# Mutating a minibinder against a Rhodovulum helix-turn-helix protein

The target is a helix-turn-helix domain-containing protein from Rhodovulum.

Target sequence: MTDSYPKPPAHAAPYVDILGSALAVRFLMAFGGAELYWAENPGERSRVVQIVGVDLASALARADLPPRVPLAKPWLAACLAHEGLSVAEIARTLHASDVAVRGWLRKNPYRPSPAMWGDA

Starting minibinder, 92 residues: QNYDFSDYRDRYRYAEDIYRYLVRNYSSLSDSDIYNILRYAAREYFRNAGGDASDFASYFYDLGYRYGDDYEEFYDLAWDAAEDVYEEEFGQ

The two are predicted to dock like this:
């Protein structure tokens, strides 16, 4: 089922398929670029469990995903804009410059219409 | 090496092999050479995997970060090359 979030790049798409867009955004913000050890029965101390919950953490572990989590800040920026964050808020959240965020948002052709962003 | 473009791991590896070629040869390549290599790579990607400029460029963003390079520059170059090719192949 398709949601209204921007379409993920192919290397991030499996995470969206499993988690849904909103949780995939949080997961990829937390772990993008990192290597994770995938435990099928993660305990409550697992940082993955703390973000997505035990059921979805287990689902990720069963999906035969590579250990390195993809980094996709341009897509994350589009998703956060879709959620209503300003450029400054996105920049702070993603540890990027306002200039970079503006560039990423200008380039993303899958951004929902302005009405989906709470249209100005 | 051959790539199975139905496998997202091979799509990434294709981009990684192009990226590593560019980095390895950076000092001997002109800006035009680099851009044309990215255009060639984007065309091969679109013909075999589909997708669009944002999909293709995202690999180079990730690779630039992974290898400690200027990932904004690589993202921008890959995006621009991919947009040009997409327009040439599928544009009006």
């Amino acid at each position: 089922m398709t949601d209204s979030y921007p379409k993920p790049p192919a290397h991030a798409a499996p995470y969206v398929d499993i988690l849904g867009s909103a949780l995939a955004v949080r997961f990829l913000m937390a772990f993008g670029g990192a290597e994770l050890y995938w435990a099928e029965n993660p305990g409550e101390r697992s940082r993955v469990v703390q973000i997505v919950g035990v059921d979805l953490a287990s689902a990720l572990a069963r999906a035969d995903l590579p250990p390195r989590v993809p980094l996709a800040k341009p897509w994350l920026a589009a998703c956060l804009a879709h959620e209503g964050l300003s450029v400054a808020e996105i920049a702070r959240t993603l540890h990027a410059s306002d200039v970079a965020v503006r560039g990423w948002l200008r380039k993303n052709p899958y951004r929902p219409s302005p009405a989906m962003w709470g249209d100005a | 090496q051959n790539y199975d473009f139905s496998d997202y791991r091979d799509r990434y590896r294709y981009a990684e092999d192009i990226y590593r070629y560019l980095v390895r040869n950076y000092s001997s390549l002109s800006d035009s050479d680099i851009y044309n290599i990215l255009r060639y790579a984007a065309r091969e990607y679109f013909r075999n995997a589909g997708g669009d400029a944002s999909d293709f460029a995202s690999y180079f963003y990730d690779l630039g970060y992974r290898y400690g390079d200027d990932y904004e520059e690589f993202y921008d170059l890959a995006w621009d090359a991919a947009e040009d090719v997409y327009e040439e192949e599928f544009g009006q």

Every structure here, and every verdict on whether binding rises, falls or holds, is computed rather than measured.

## Y71E

Problem: How does the binder mutation Y71E affect complex formation with the target?

Solution: Complex formation is predicted to be favoured. Neither tyrosine nor glutamate at this helix 4 position keeps a lasting contact with the target, so the contacts do not explain the gain. The mutant becomes the incumbent, the best design so far and the base for further mutations.

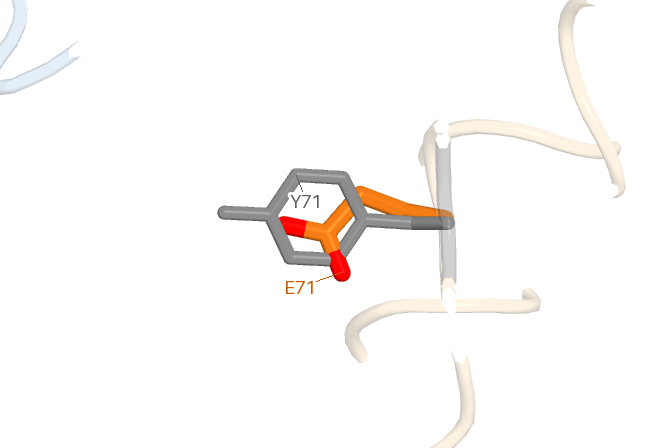
Y71E, with no target residue near enough to draw; close-ups show old side chains in gray, new ones in orange and target residues in blue. Throughout, dashed lines are the polar contacts of just the one model drawn; the discussion ignores those that don't recur across predictions.

## Y61A

Problem: Does Y61A compromise binding relative to the incumbent?

Solution: Yes, predicted binding suffers badly. From helix 3, Y61 rests against the target's L71, K73, P74 and W104, while the alanine mutant cannot be placed reliably. A methyl group probably cannot cover this largely nonpolar patch as a ring does. Y61 stays.

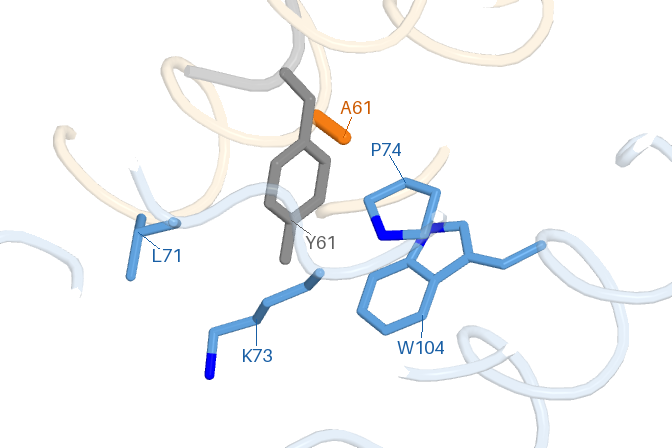
Y61A beside target residues L71, K73, P74 and W104.

## D62Y

Problem: Could D62Y cost the binder some of its grip?

Solution: Yes, the modelled grip loosens sharply. D62, in helix 3, touches target H11, forms a salt bridge with target R68 and hydrogen-bonds to the backbone of target L71. The mutant has no dependable binding geometry, plausibly because tyrosine removes the charge and crowds a polar site. D62 stays.

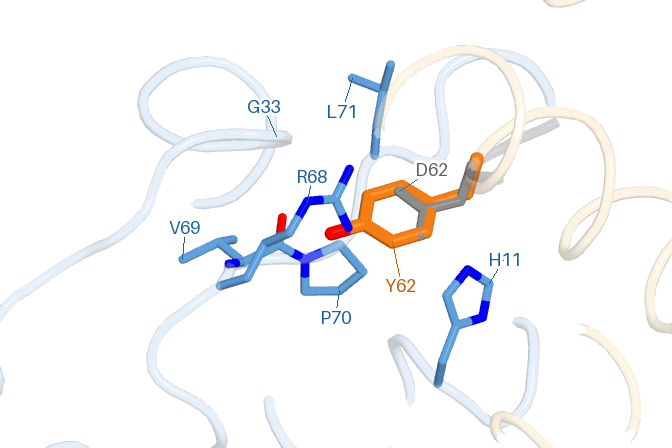
D62Y laid onto the incumbent's pose, near target H11, R68, P70 and L71.

## S58G and E72D

Problem: Does the mutant with S58G and E72D outperform the incumbent?

Solution: Yes, it is predicted to bind better. In helix 3, S58 sits against target P9, whereas glycine only grazes target H11. In helix 4, the shorter D72 keeps glutamate's hydrogen bond and packing with target W104.

Elsewhere, binder D55, D62 and Y65 gain packing against target A10, P70 and G33 respectively, while binder Y75 loses target W104. Smaller side chains may let the helices settle closer, though neither mutation can be credited alone. Both carry forward.

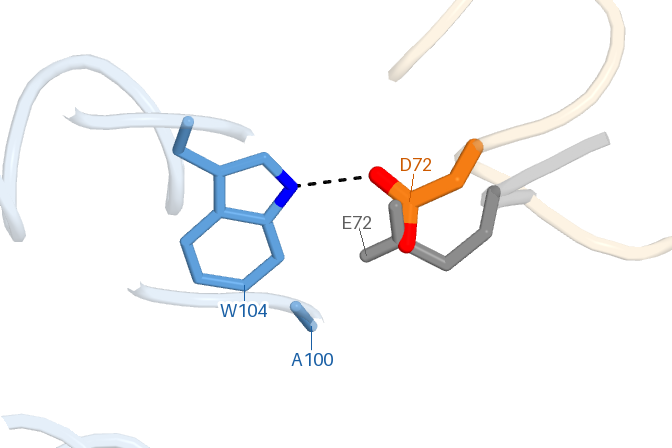
E72D beside target A100 and W104.

## Y75D and D76N

Problem: Do Y75D and D76N leave binding intact?

Solution: No, they severely impair predicted binding, and no reliable complex emerges. In helix 4, Y75 lies against target P74 and K107, and D76 forms a salt bridge with that lysine. Losing the ring, the charge pairing or both could be responsible. The incumbent stands.

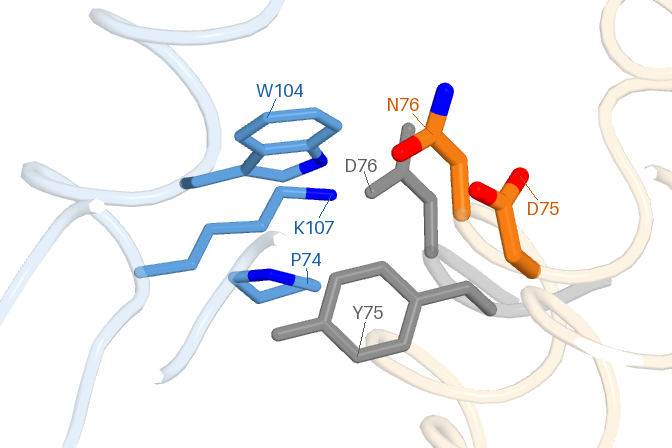
Y75D and D76N with target P74, W104 and K107.

## Y12L and S54Y

Problem: What do Y12L and S54Y do to complex formation?

Solution: Complex formation is predicted to be favoured. Position 12, in helix 1, stays peripheral: tyrosine skims target R68, and leucine skims target H11 and P66. In helix 3, S54 hardly reaches target K7 and P9, but Y54 hydrogen-bonds to the K7 backbone and nestles against target K7, P8, P9, N108, P109 and Y110.

The binder also shifts. Its R9 gains a hydrogen bond to the backbone of target L65, and its D52 trades a salt bridge with target K7 for a hydrogen bond to target Y110. The recent contacts with target P70 and G33 disappear. Aromatic rings stack well on prolines, which could contribute, but this mutant does not separate the mutations. Both join the incumbent.

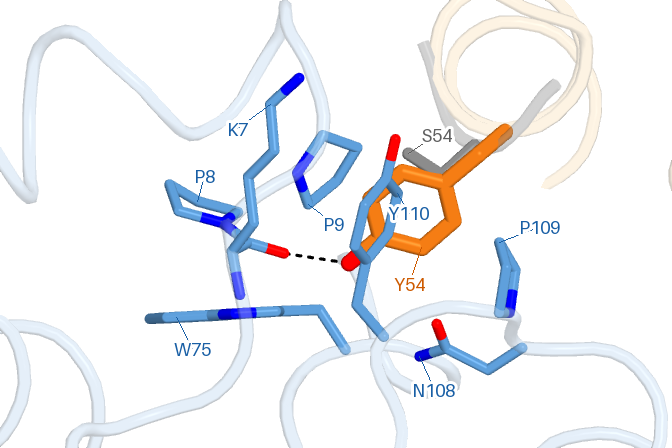
S54Y among target K7, P8, P9, N108, P109 and Y110.

## Y59D

Problem: Does Y59D compromise binding relative to the incumbent?

Solution: Yes, the computed loss is large. Y59, in helix 3, covers target A10 and H11, and with aspartate the binder's placement becomes uncertain. A short, charged side chain probably offers too little surface and is costly to shield from water. Y59 stays.

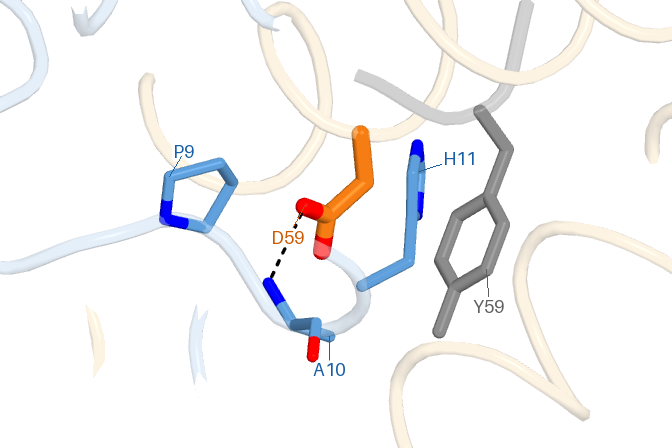
Y59D near target P9, A10 and H11.

## G58K and D62I

Problem: Could G58K with D62I cost the binder some grip?

Solution: Yes, the predicted grip is far looser, with no trustworthy docking arrangement. In the incumbent, both helix 3 residues hydrogen-bond to target H11, G58 through its backbone. D62 also bonds to the backbone of target L71 and A72. Lysine may crowd this close approach, and isoleucine's side chain cannot form hydrogen bonds. Either could do the damage, and neither is kept.

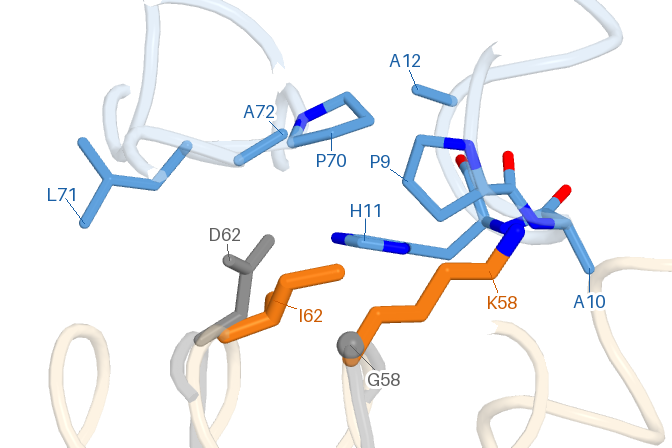
G58K and D62I laid onto the incumbent's pose, near target P9, H11, L71 and A72.

## D52E and D76E

Problem: Is it fair to say that D52E with D76E outperforms the incumbent?

Solution: No, it is predicted to underperform greatly, and its position on the target is unresolved. The binder's loop residue D52 hydrogen-bonds to target Y110, while D76 in helix 4 pairs with target K107. Both mutations preserve charge, so the extra length may be unwelcome at one or both sites. The aspartates stay.

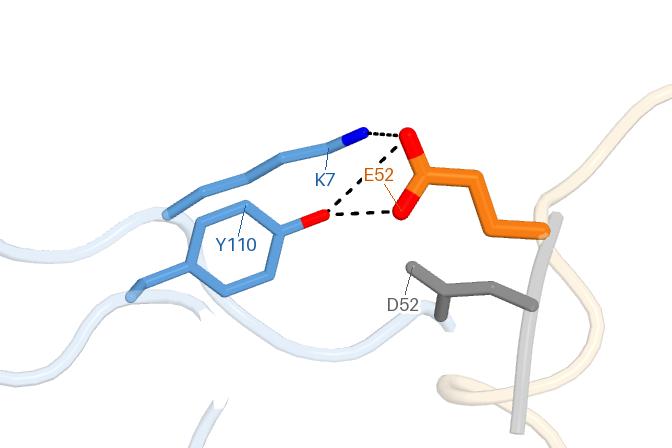
D52E beside target K7 and Y110.

## D52V and R66D

Problem: Do D52V and R66D leave binding intact?

Solution: No, modelled binding falls steeply, leaving no credible complex. Valine cannot keep the loop's hydrogen bond to target Y110. R66, in helix 3, leans on target R68 despite their shared positive charge, so aspartate might ease repulsion but sacrifice packing. Their separate effects are unknown, and both mutations are dropped.

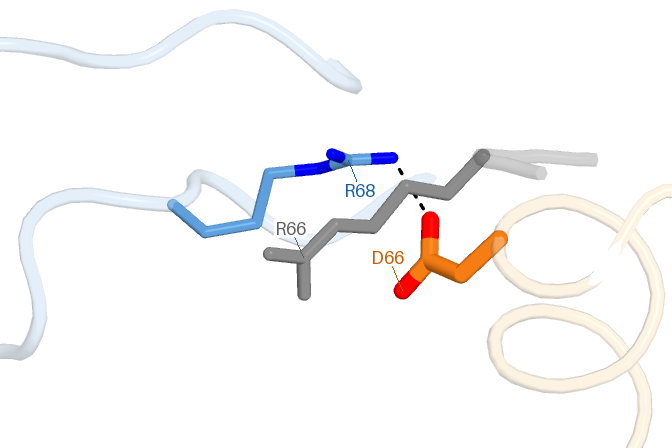
R66D beside target R68.

## Y8K and D76E

Problem: How does complex formation respond to Y8K and D76E?

Solution: It is predicted to be strongly disfavoured, with no well-defined bound structure. Y8, in helix 1, hydrogen-bonds to the backbone of target H11 and fits against target H11, P14, L65 and P66. Lysine probably suits that mostly nonpolar surface poorly, although D76E may also disturb the salt bridge to target K107. Neither carries forward.

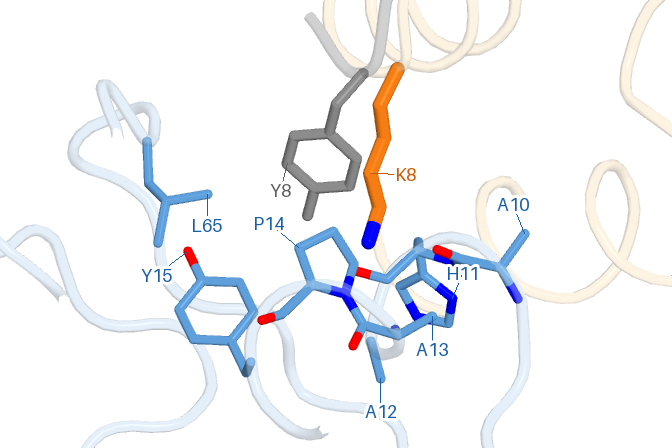
Y8K laid onto the incumbent's pose, near target H11, P14, Y15 and L65.

## Y54F and Y65W

Problem: Do Y54F and Y65W compromise binding relative to the incumbent?

Solution: Yes, by a wide predicted margin. In helix 3, W65 meets target L71 just as tyrosine does, but F54 retains none of Y54's steady contacts. Binder Y8 also loses target L65, and binder D52 loses its bond to target Y110. Y54's hydroxyl may anchor its ring through the target's K7 backbone, though the bulkier W65 could share the blame. Both tyrosines stay.

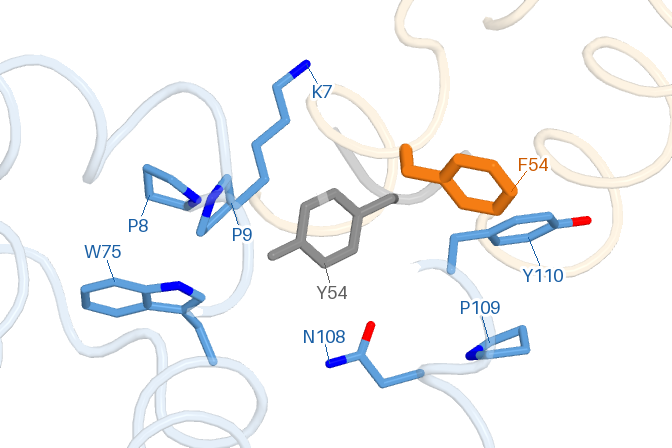
Y54F among target K7, P8, P9, N108, P109 and Y110.

## Y54I

Problem: Could Y54I cost the binder some of its grip?

Solution: Yes, the grip is expected to loosen greatly. Isoleucine reaches only target P9 and P109 and lacks the hydrogen bond to target K7. Binder D52 swaps target Y110 for its old salt bridge with K7, and binder Y8 loses target L65. This single mutation isolates position 54 and suggests that hydrophobicity cannot replace tyrosine's reach and polar tip. Y54 stays.

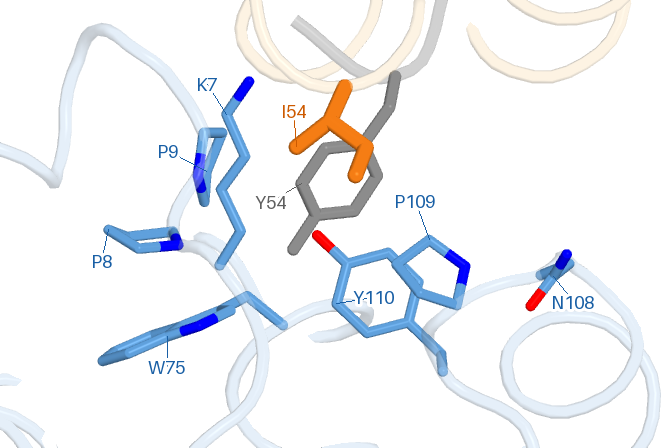
Y54I with target K7, P9, P109 and Y110.

## Y59E and R66A

Problem: Does the mutant with Y59E and R66A outperform the incumbent?

Solution: No, its predicted binding is far poorer and its orientation uncertain. An acid again replaces the ring covering target A10 and H11, while alanine removes the long side chain lying against target R68. The result echoes Y59D, but either helix 3 mutation may contribute. The incumbent stands.

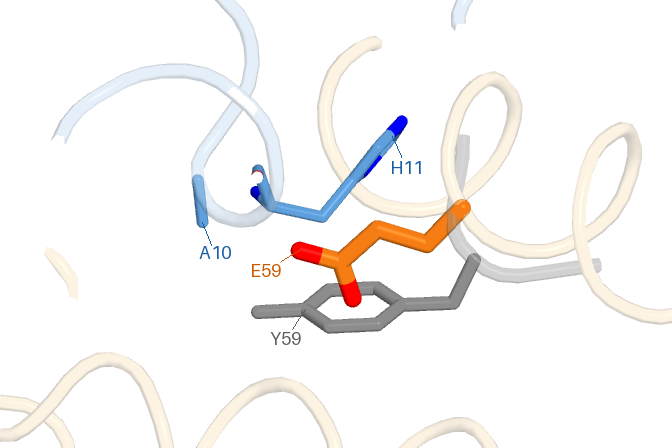
Y59E beside target A10 and H11.

## W79Y

Problem: Does W79Y leave binding intact?

Solution: Yes, predicted binding is essentially untouched. W79, in helix 4, contacts target K107 and P109. Tyrosine gives up P109 but stays against K107 and hydrogen-bonds to its backbone. That lysine also gains packing from binder D76 and a salt bridge from binder D80, while binder Y54 loses its packing with target K7. The changes appear to cancel, and W79 stays.

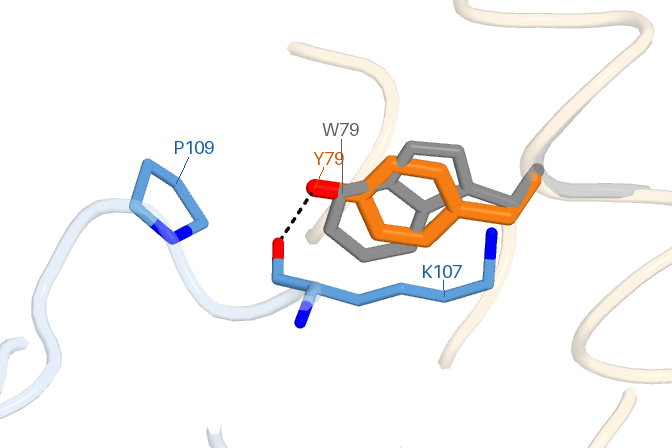
W79Y beside target K107 and P109.

## Y54F and Y75L

Problem: What is the effect of Y54F and Y75L on complex formation?

Solution: It is predicted to be heavily disfavoured, and the binder finds no convincing fit. Phenylalanine lacks a hydroxyl to bond with the target's K7 backbone, and leucine replaces the helix 4 ring that now rests on target P74 and W104. Both Y54F mutants fare poorly, but neither tests the hydroxyl alone. The incumbent is retained.

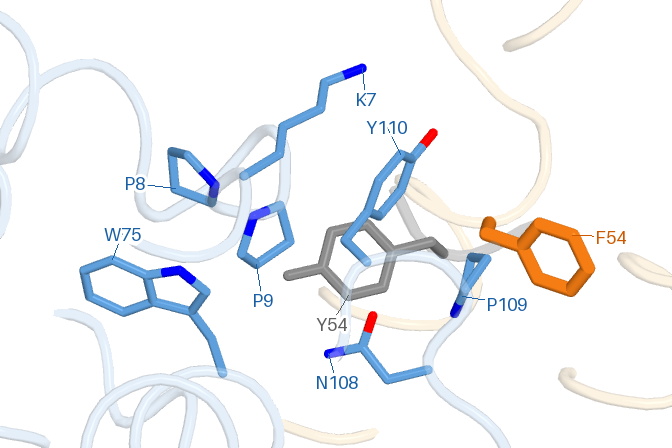
Y54F laid onto the incumbent's pose, among target K7, P8, P9, P109 and Y110.

## Y61R and R66L

Problem: Do Y61R and R66L compromise binding relative to the incumbent?

Solution: Yes, computed binding is much worse, with no dependable placement. In helix 3, Y61R puts a flexible cation where a ring meets target L71, K73, P74 and W104, and R66L alters the contact with target R68. As with Y61A, losing the ring is a plausible cause, though R66L may add to it. Neither is kept.

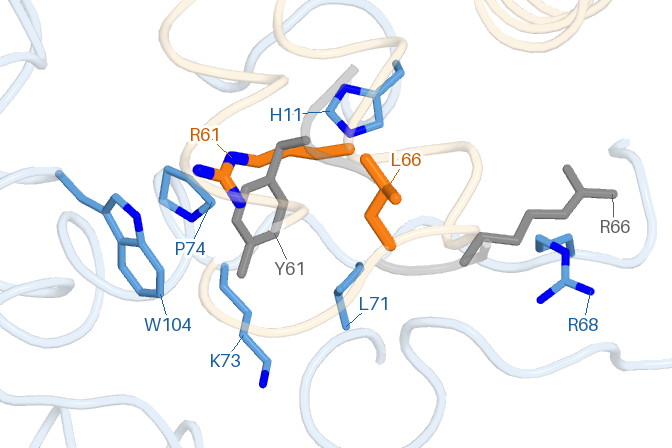
Y61R and R66L laid onto the incumbent's pose, near target R68, L71, K73, P74 and W104.

## The final design

The best design carries Y12L, S54Y, S58G, Y71E and E72D. It is predicted to bind far better than the start, and its interface is modelled with confidence.

Final sequence: QNYDFSDYRDRLRYAEDIYRYLVRNYSSLSDSDIYNILRYAAREYFRNAGGDAYDFAGYFYDLGYRYGDDEDEFYDLAWDAAEDVYEEEFGQ

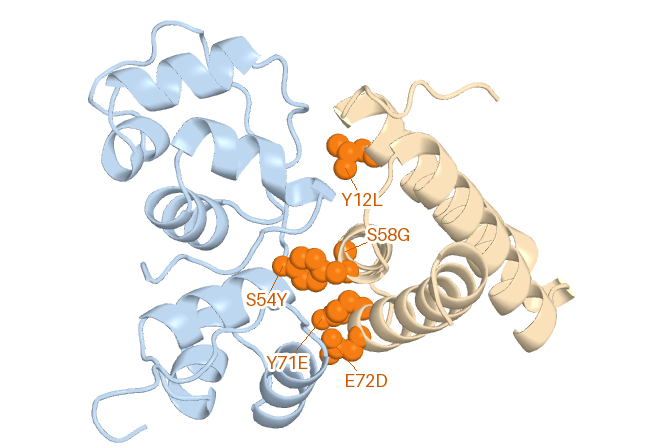
The final complex, with the target pale blue, the binder pale orange and side chains that differ from the start as orange spheres.

## What this target wants from a binder

The predictions favour aromatic rings on the target's proline-rich surfaces. The clearest cases, each tested by a single mutation, are binder Y54 among target P8, P9 and P109, binder Y59 over target A10 and H11, and binder Y61 against target L71, P74 and W104. Paired mutations suggest keeping binder Y8 and Y75 too, while position 79 accepts tryptophan or tyrosine.

Around those rings, the favoured design uses small residues. Its G58 approaches target H11, and its D62 bonds to that histidine and to the target's backbone. Its D52, D72 and D76 meet target Y110, W104 and K107 respectively. Of these five positions, only 62 is tested alone.

The predictions argue against replacing the central tyrosines with small, aliphatic or charged residues, or adding bulk around binder positions 58 and 62. Even subtle changes, such as removing Y54's hydroxyl or lengthening the aspartates at 52 and 76, appear only in mutants with much weaker predicted binding. So does every replacement of binder R66, always alongside another mutation, so its like-charge contact with target R68 should not be assumed to need fixing.